Mutations in a nanobody designed against a DUF2500 family protein

The starting design was a 120-residue nanobody (VHH) modelled against the β-strands of a DUF2500 family protein from Bacillota.

Target sequence: MKKEEAIIRVEATLVNKQTANYNAVEGLEDPMEMYELDFEANGKIVSFEVSIFEYQVVEVGMKGLLVYKGVDLISFGNWIKDFKMK

Starting nanobody: QWQLVESGGGLVQAGGSLRLSCTASGFTSPIDIMAWYRQTAGNEREWVAFITSGGSTVYAKSVKGRFTISRDNAKNTVYLQMNSLKPEDTAVYYCATWEKPESGIYEPHWGQGTPVTVSS

Computed backbone of the complex, before any changes:
């Protein structure tokens, strides 16, 4: 029987959030924004690219239950809830 | 080859102060996150404070208001100013660094640790 990726549940603290503007061609005026959340859990950083919606509802210093599967953030405390699309 | 060199640990009486330093060298990319952890005998390392390259800081509840993390990006050095020290702060203090992460799980680069003993 094949095994699926495990859902991980761990207490984590949001320690960094950042945006990056990507401009692959010099002179472009419309950079693409990317949103990143970095969590500390058990001596490691677990990082996710997220939408602006997840990004806007959290602040550095928040601590709660982080639930994820592979590279997909599922939930974080009561701020990011499990209504993420497949 | 990269190195993390910690200093500033020692013996101090309760109520006293110490300043820890950790200097990173030999990294080819900018260090994004620098942090201090600590470990007591028989326990896992615990998170103390984080600082980003942009200067944002986060503190563990047990040290907030007493400890201050800071960094000098030009020297790739992180500091931990520890004030109002208590015997409970006795631990080996570890510097931890991460280069800029992408999606995934990242272990830090660890320093060797600097012992801090706070006597009553």
């Amino acid at each position: 029987m094949k095994k699926e990726e495990a859902i991980i549940r761990v207490e984590a603290t949001l320690v960094n959030k950042q945006t990056a503007n990507y401009n692959a061609v010099e002179g472009l005026e419309d950079p693409m924004e990317m949103y990143e959340l970095d969590f500390e859990a058990n001596g490691k950083i677990v990082s996710f690219e997220v939408s602006i919606f997840e990004y806007q509802v959290v602040e550095v210093g928040m601590k709660g239950l982080l639930v994820y599967k592979g590279v997909d953030l599922i939930s974080f405390g009561n701020w990011i809830k499990d209504f993420k699309m497949k | 080859q990269w190195q993390l060199v910690e200093s500033g640990g020692g013996l101090v009486q309760a109520g006293g102060s110490l300043r820890l330093s950790c200097t990173a060298s030999g990294f080819t990319s900018p260090i994004d996150i620098m942090a201090w952890y600590r470990q007591t005998a028989g326990n896992e390392r615990e998170w103390v404070a984080f600082i980003t390259s942009g200067g944002s800081t986060v503190y563990a509840k047990s040290v907030k208001g007493r400890f201050t993390i800071s960094r000098d990006n030009a020297k790739n050095t992180v500091y931990l100013q520890m004030n109002s020290l208590k015997p409970e702060d006795t631990a080996v203090y570890y510097c931890a660094t991460w280069e800029k992460p992408e999606s995934g799980i990242y272990e830090p680069h660890w320093g060797q640790g600097t012992p801090v003993t706070v006597s009553s």

All structures and outcomes were computational predictions, with nothing measured in the laboratory. Numbering runs sequentially along each chain, not by an antibody scheme.

The binder's CDR3 lay along a target strand, with backbone hydrogen bonds from Gly104 to target Ser47 and from Tyr106 to target Ile45. Nearby, binder Trp98 rested on target Ile45, and Glu107 formed a salt bridge with target Lys44. Framework Tyr37 hydrogen-bonded to target Glu40, while CDR2 covered target Val15, Asn16, Glu40, Val60 and Gly61. Each mutant was made from, and compared with, the best design so far, termed the parent.

(1) The Trp98Tyr mutation was predicted to be roughly neutral for affinity. In CDR3, tyrosine kept tryptophan's contact with target Ile45 and added packing and a hydrogen bond to the backbone of target Gly43. Other contacts were both gained and lost, perhaps cancelling out, and the mutation was not retained.

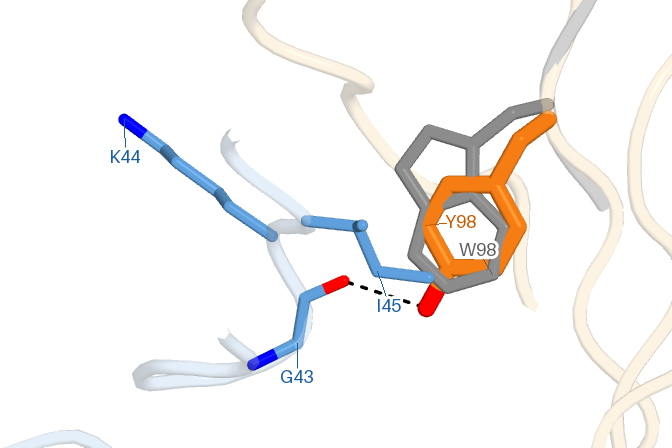
Trp98Tyr near target Gly43, Lys44 and Ile45, with the parent laid onto the new pose (old side chain gray, new orange, target residues blue). Throughout, dashed lines are the polar contacts of just the one model drawn; only those that persist from model to model count as bonds in the text.

(2) The Val58Ile+Trp98Tyr+Ile105Trp mutant was predicted to bind worse. CDR2 Val58 had touched target Val60 and Gly61, and CDR3 Ile105 had touched target Lys44, Val46 and Tyr68. The mutant could not be placed reliably. Since Trp98Tyr alone was neutral, added bulk at 58 or 105 may have been responsible.

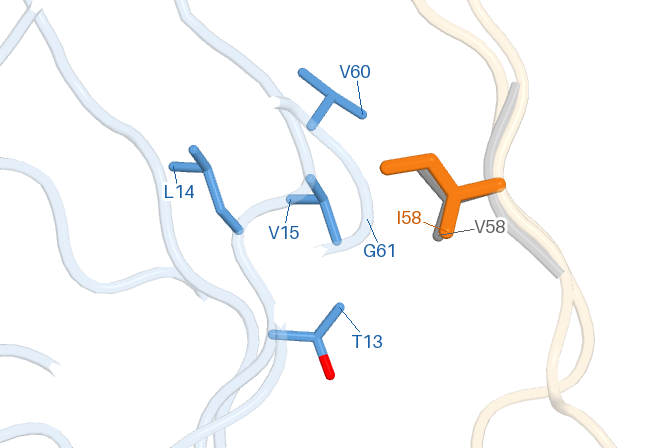
Val58Ile overlaid on the parent's pose, near target Val15, Val60 and Gly61.

(3) Pro108Leu, set against the parent, gave weaker predicted binding. This CDR3 proline had only grazed target Gly43, yet leucine left the binder without a dependable pose. Proline restricts the backbone, so its role may have been to shape the loop.

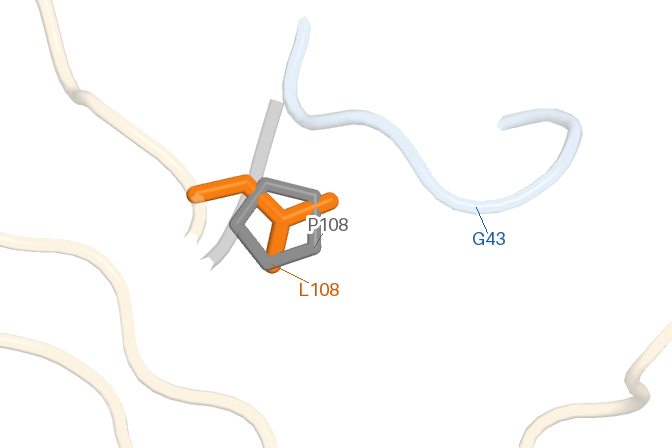
Pro108Leu overlaid on the parent's pose, near target Gly43.

(4) The Ile33Leu mutant was modelled to engage the target about as strongly as the parent did. Both isomers rested against target Ile45 from CDR1. Binder Lys100 gained salt bridges to target Glu36 and Asp38 without evident benefit, and the parent was kept.

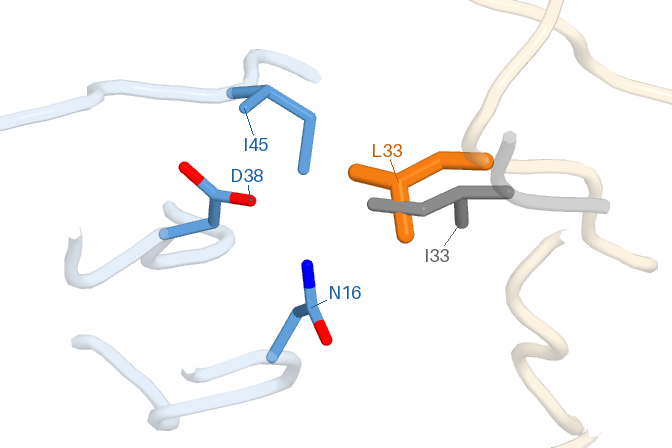
Ile33Leu near target Asn16, Asp38 and Ile45.

(5) Benchmarked against the parent, Ser103Lys+Glu107Trp+Pro108Tyr ranked lower for predicted binding. These CDR3 mutations replaced a serine hydrogen-bonded to the target Glu49 backbone, the acid paired with target Lys44, and the proline. No reliable pose emerged to distinguish their effects.

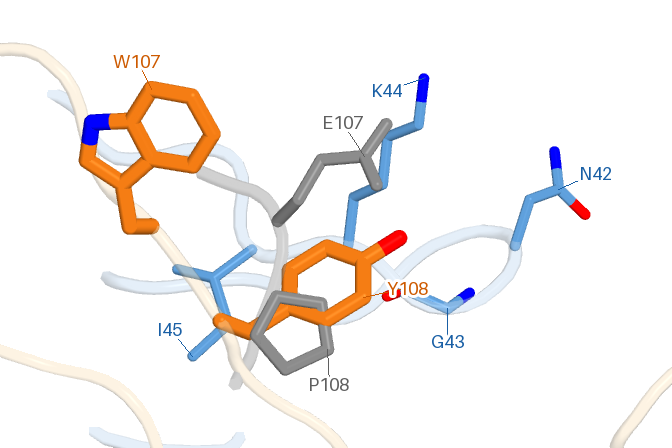
Glu107Trp and Pro108Tyr overlaid on the parent's pose, near target Asn42 to Ile45.

(6) The predicted effect of Trp98Gln+Gly104Tyr+Pro108Ala was weaker binding. CDR3 lost the aromatic ring over target Ile45, the flexible glycine opposite target Ser47 and the rigid proline. The mutant's placement was uncertain, and any of these changes could have contributed.

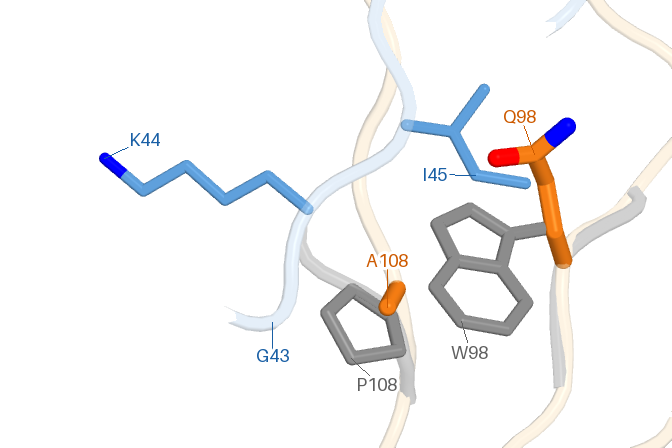
Trp98Gln and Pro108Ala overlaid on the parent's pose, near target Gly43, Lys44 and Ile45.

(7) The Trp98Tyr+Gly104Thr+Tyr106Thr combination enhanced predicted affinity and became the parent. Where tryptophan had touched only target Ile45, Tyr98 also lay against target Gly43 and Lys44 and hydrogen-bonded to the Gly43 backbone. Both threonines preserved the backbone pairing, and Thr104 added contact with target Phe48. Threonine favors extended conformations, which may have suited this strand-like stretch, although the mutant isolated no single cause.

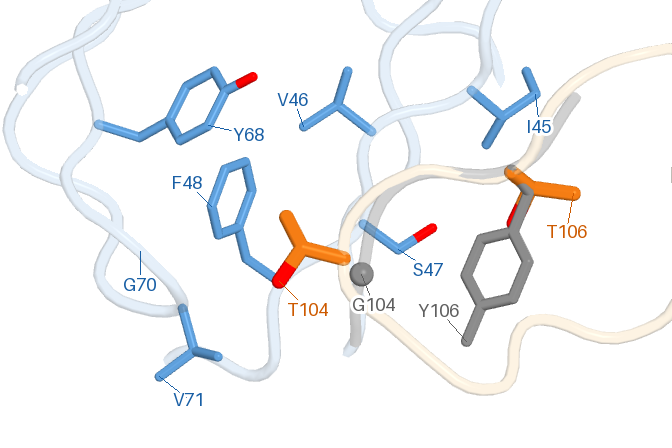
Gly104Thr and Tyr106Thr beside target Ile45 to Phe48.

(8) The Tyr98Trp mutant was predicted to bind worse. The reversion removed the hydroxyl available to the target Gly43 backbone, and no trustworthy pose remained. Tyrosine, neutral in the starting design, thus appeared to matter once binder Thr104 and Thr106 were present.

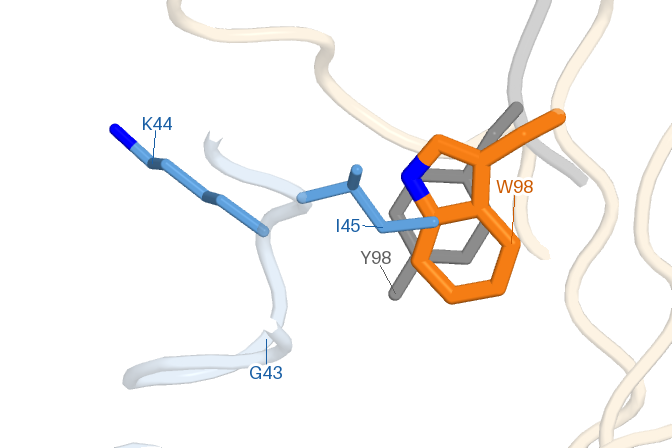
Tyr98Trp near target Gly43, Lys44 and Ile45.

(9) Glu107Asp, set against the parent, gave tighter predicted binding and was carried forward. The shorter CDR3 acid kept the salt bridge to target Lys44 but no longer packed against it. No new contact explained the gain; possibly aspartate had less flexibility to lose on pairing.

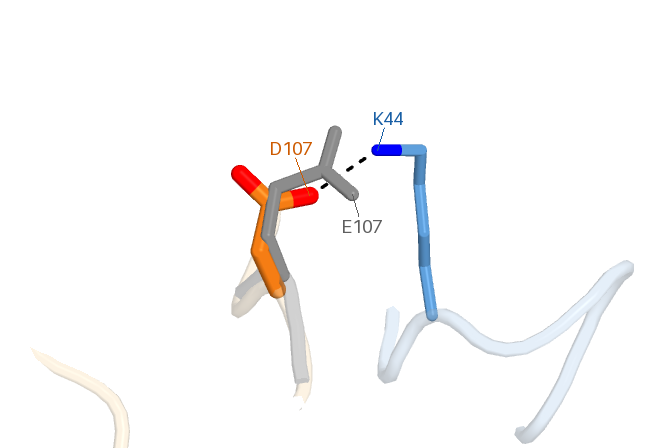
Glu107Asp beside target Lys44.

(10) The Tyr98Trp+Pro101His+Thr104His mutant was modelled to engage the target far less strongly than the parent did. In CDR3, Pro101 had rested on target Ser47 and Thr104 on target Phe48. The mutant had no dependable placement, and the histidines could not be judged apart from the already unfavorable Tyr98Trp.

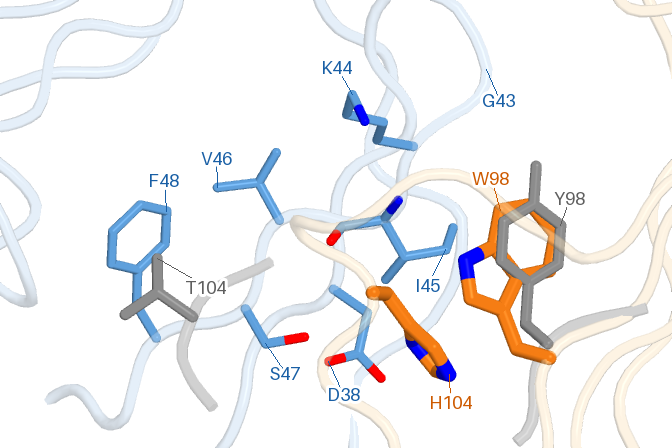
Thr104His and Tyr98Trp overlaid on the parent's pose, near target Asp38 and Gly43 to Phe48.

(11) Benchmarked against the parent, Pro101Lys+Thr104Gln+Ile105Phe ranked lower for predicted binding. Gln104 added hydrogen bonds to the backbone of target Ser47 and Gly70, and Phe105 met target Val46 and Tyr68 instead of Lys44. However, Lys101 found no lasting partner and position 104 lost target Phe48, losses that may have outweighed the additions.

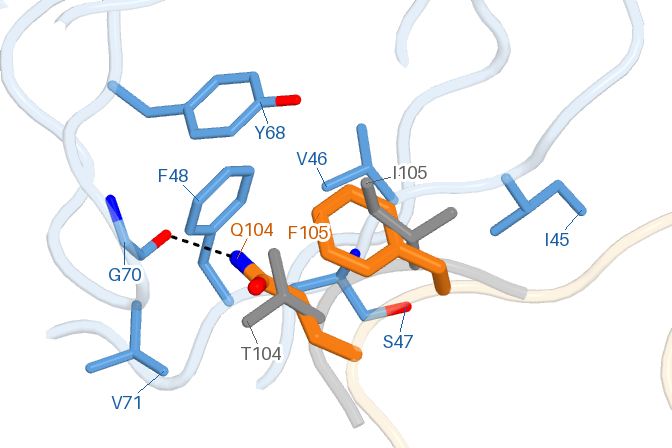
Thr104Gln and Ile105Phe near target Val46, Ser47, Phe48, Tyr68, Gly70 and Val71.

(12) The expected effect of Val58Phe+Tyr98Trp+Ile105Val was much weaker binding. Besides removing Tyr98, it enlarged the side chain facing target Val15 and Val60 and shortened the one on target Lys44. The complex was too uncertain to show which mattered most.

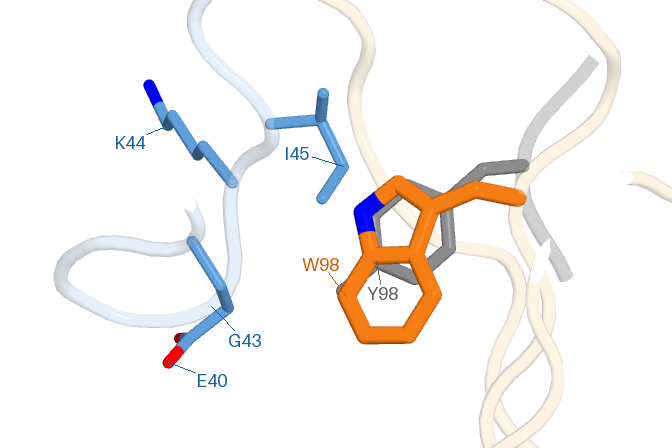
Tyr98Trp near target Glu40, Gly43, Lys44 and Ile45.

(13) The Tyr98Arg+Ser103Gly+Thr106Ile combination sharply reduced predicted affinity. A flexible cation replaced the ring beside target Lys44, possibly causing repulsion. Binder Ser103 had only brushed target Ser47, while Thr106 had paired with the target Ile45 backbone. Without a reliable pose, the cause remained open.

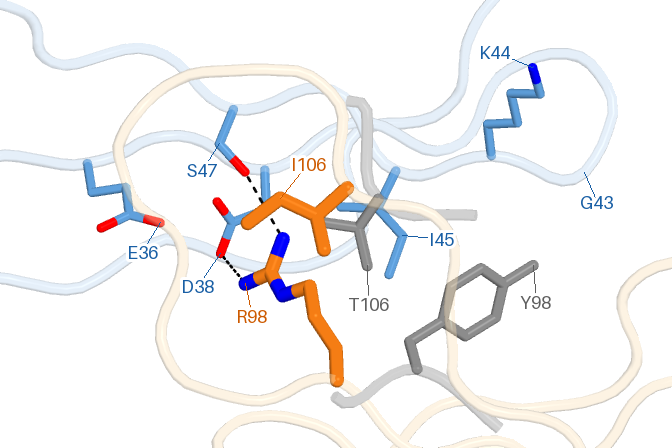
Tyr98Arg and Thr106Ile near target Asp38, Gly43, Lys44, Ile45 and Ser47.

(14) The Thr106Glu mutant was predicted to bind far worse. Threonine had bonded to target Ile45 through its backbone, which glutamate could also do in principle, so contacts alone did not explain why the pose became uncertain. Glutamate's lower strand preference, or its charge near an acidic target face, may have been the reason.

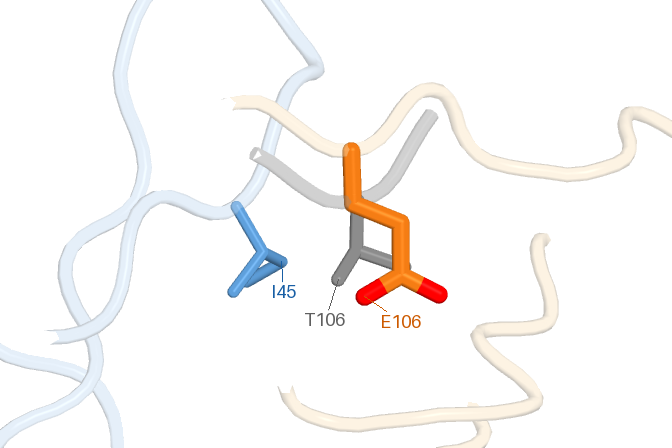
Thr106Glu beside target Ile45.

(15) Asp32Tyr+Tyr98Trp+Thr104His, set against the parent, gave much weaker predicted binding. In CDR1, Tyr32 replaced a like-charge approach to target Asp38 with hydrogen bonds to target Asn16, Gln18 and Asp38. His104 kept its predecessor's partners and also reached target Val46, Tyr68, Gly70 and Val71. These additions evidently did not compensate for other changes: Trp98 lost target Gly43 and Lys44, and Pro101 left target Ser47.

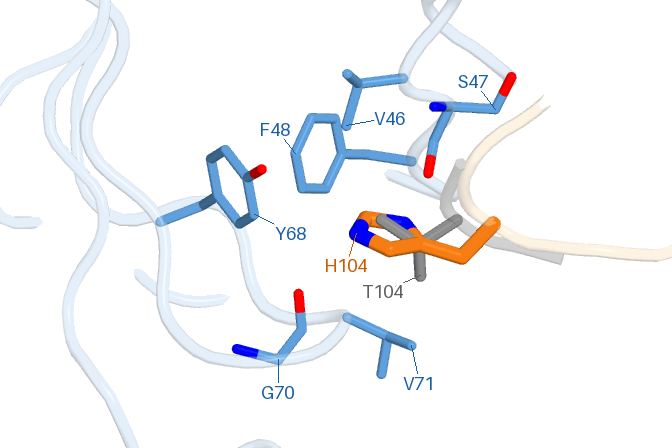
Thr104His among target Val46, Ser47, Phe48, Tyr68, Gly70 and Val71.

(16) The Val58Leu mutant was modelled to engage the target more strongly than the parent did, and replaced it. Leucine kept the CDR2 contacts with target Val15 and Val60 and extended to Gly61, although framework Trp47 lost contact with target Glu40. The longer aliphatic chain probably fitted this nonpolar patch better.

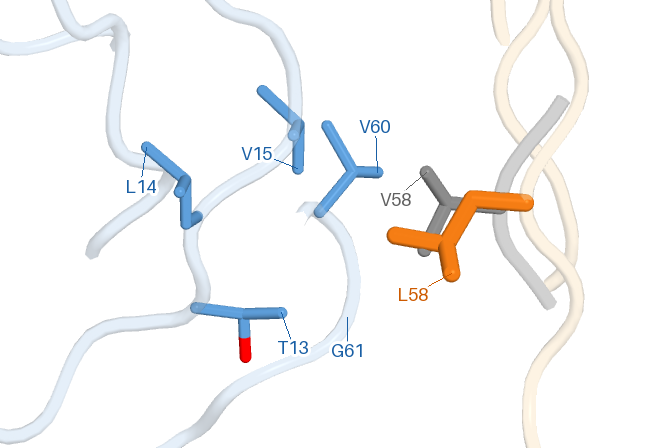
Val58Leu near target Val15, Val60 and Gly61.

(17) Benchmarked against the parent, Phe50Glu+Pro101His+Thr104Tyr ranked far lower for predicted binding. CDR2 Phe50 had covered target Val15 and Glu40, so glutamate plausibly traded packing for repulsion. The binder residues on target Ser47 and Phe48 changed too, and no credible pose was available to separate the effects.

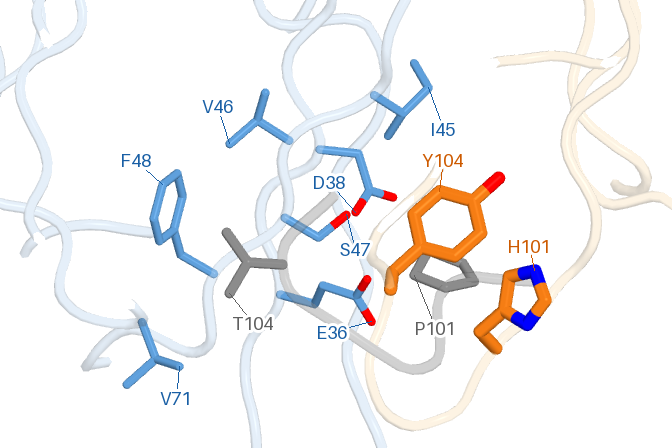
Thr104Tyr and Pro101His overlaid on the parent's pose, near target Glu36, Ser47 and Phe48.

(18) The computed effect of Asp32Asn+Thr104His+Pro108Leu was much weaker binding. Asparagine removed the like charge near target Asp38, but the threonine on target Phe48 and the proline on target Gly43 were also replaced. The binding mode was unresolved; Pro108Leu, unfavorable alone earlier, was a plausible contributor.

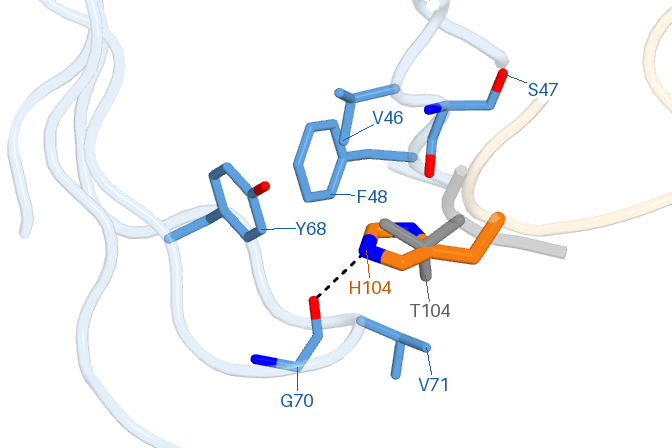
Thr104His near target Val46, Ser47, Phe48 and Tyr68.

(19) The Leu58Phe+Tyr98Trp+Pro101Leu combination greatly reduced predicted affinity. Larger side chains replaced those on target Val15, Val60 and Gly61, on Gly43 to Ile45, and on Ser47. The mutant could not be positioned with confidence, and Tyr98Trp again obscured the other mutations' effects.

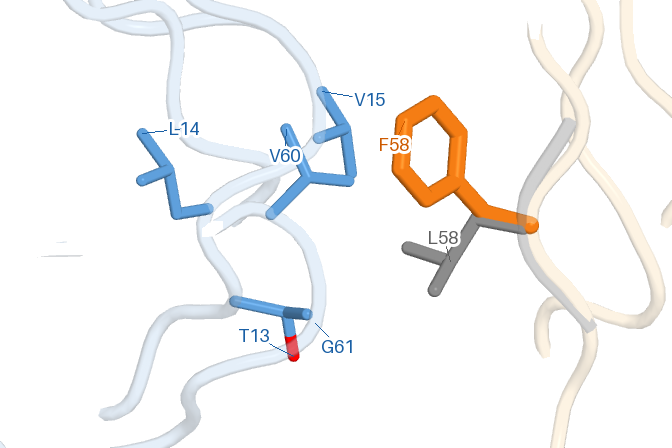
Leu58Phe overlaid on the parent's pose, near target Val15, Val60 and Gly61.

The best design was mutant 16, carrying Val58Leu+Trp98Tyr+Gly104Thr+Tyr106Thr+Glu107Asp. Its predicted binding was far better than the starting design's, and its interface was modelled with moderate confidence.

Final nanobody: QWQLVESGGGLVQAGGSLRLSCTASGFTSPIDIMAWYRQTAGNEREWVAFITSGGSTLYAKSVKGRFTISRDNAKNTVYLQMNSLKPEDTAVYYCATYEKPESTITDPHWGQGTPVTVSS

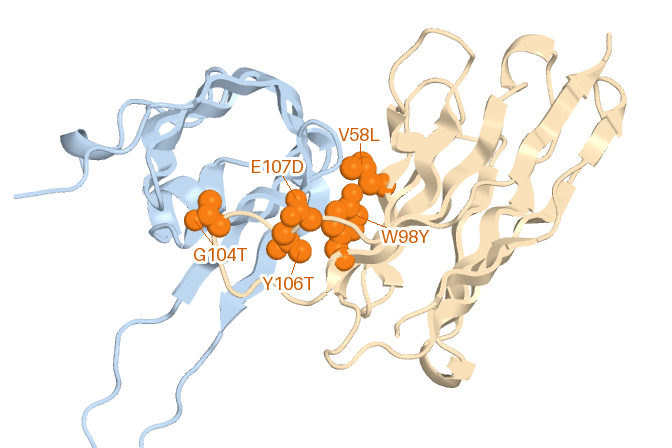
The final complex, with the target pale blue, the binder pale orange and side chains that differ from the start as orange spheres.

Overall, the predictions favored a CDR3 paired through its backbone with target Ile45 and Ser47, with threonine at binder positions 104 and 106, although neither threonine was introduced alone. Alongside these, they favored tyrosine at 98 to reach the target Gly43 backbone, a short acid at 107 for target Lys44, and proline at 108. Outside CDR3, they favored leucine at 58 against target Val15, Val60 and Gly61, while the binder's aromatic Tyr37, Trp47 and Phe50 covered the surface around target Thr13, Val15 and Glu40.

The clearest binder changes to avoid were glutamate at 106, leucine at 108 and, with the threonines present, tryptophan at 98. Replacing Phe50, Pro101 or Ile105, or placing phenylalanine at 58 or a large residue at 104, fared poorly but was tested only in combinations. Additional contacts did not by themselves ensure better predicted binding.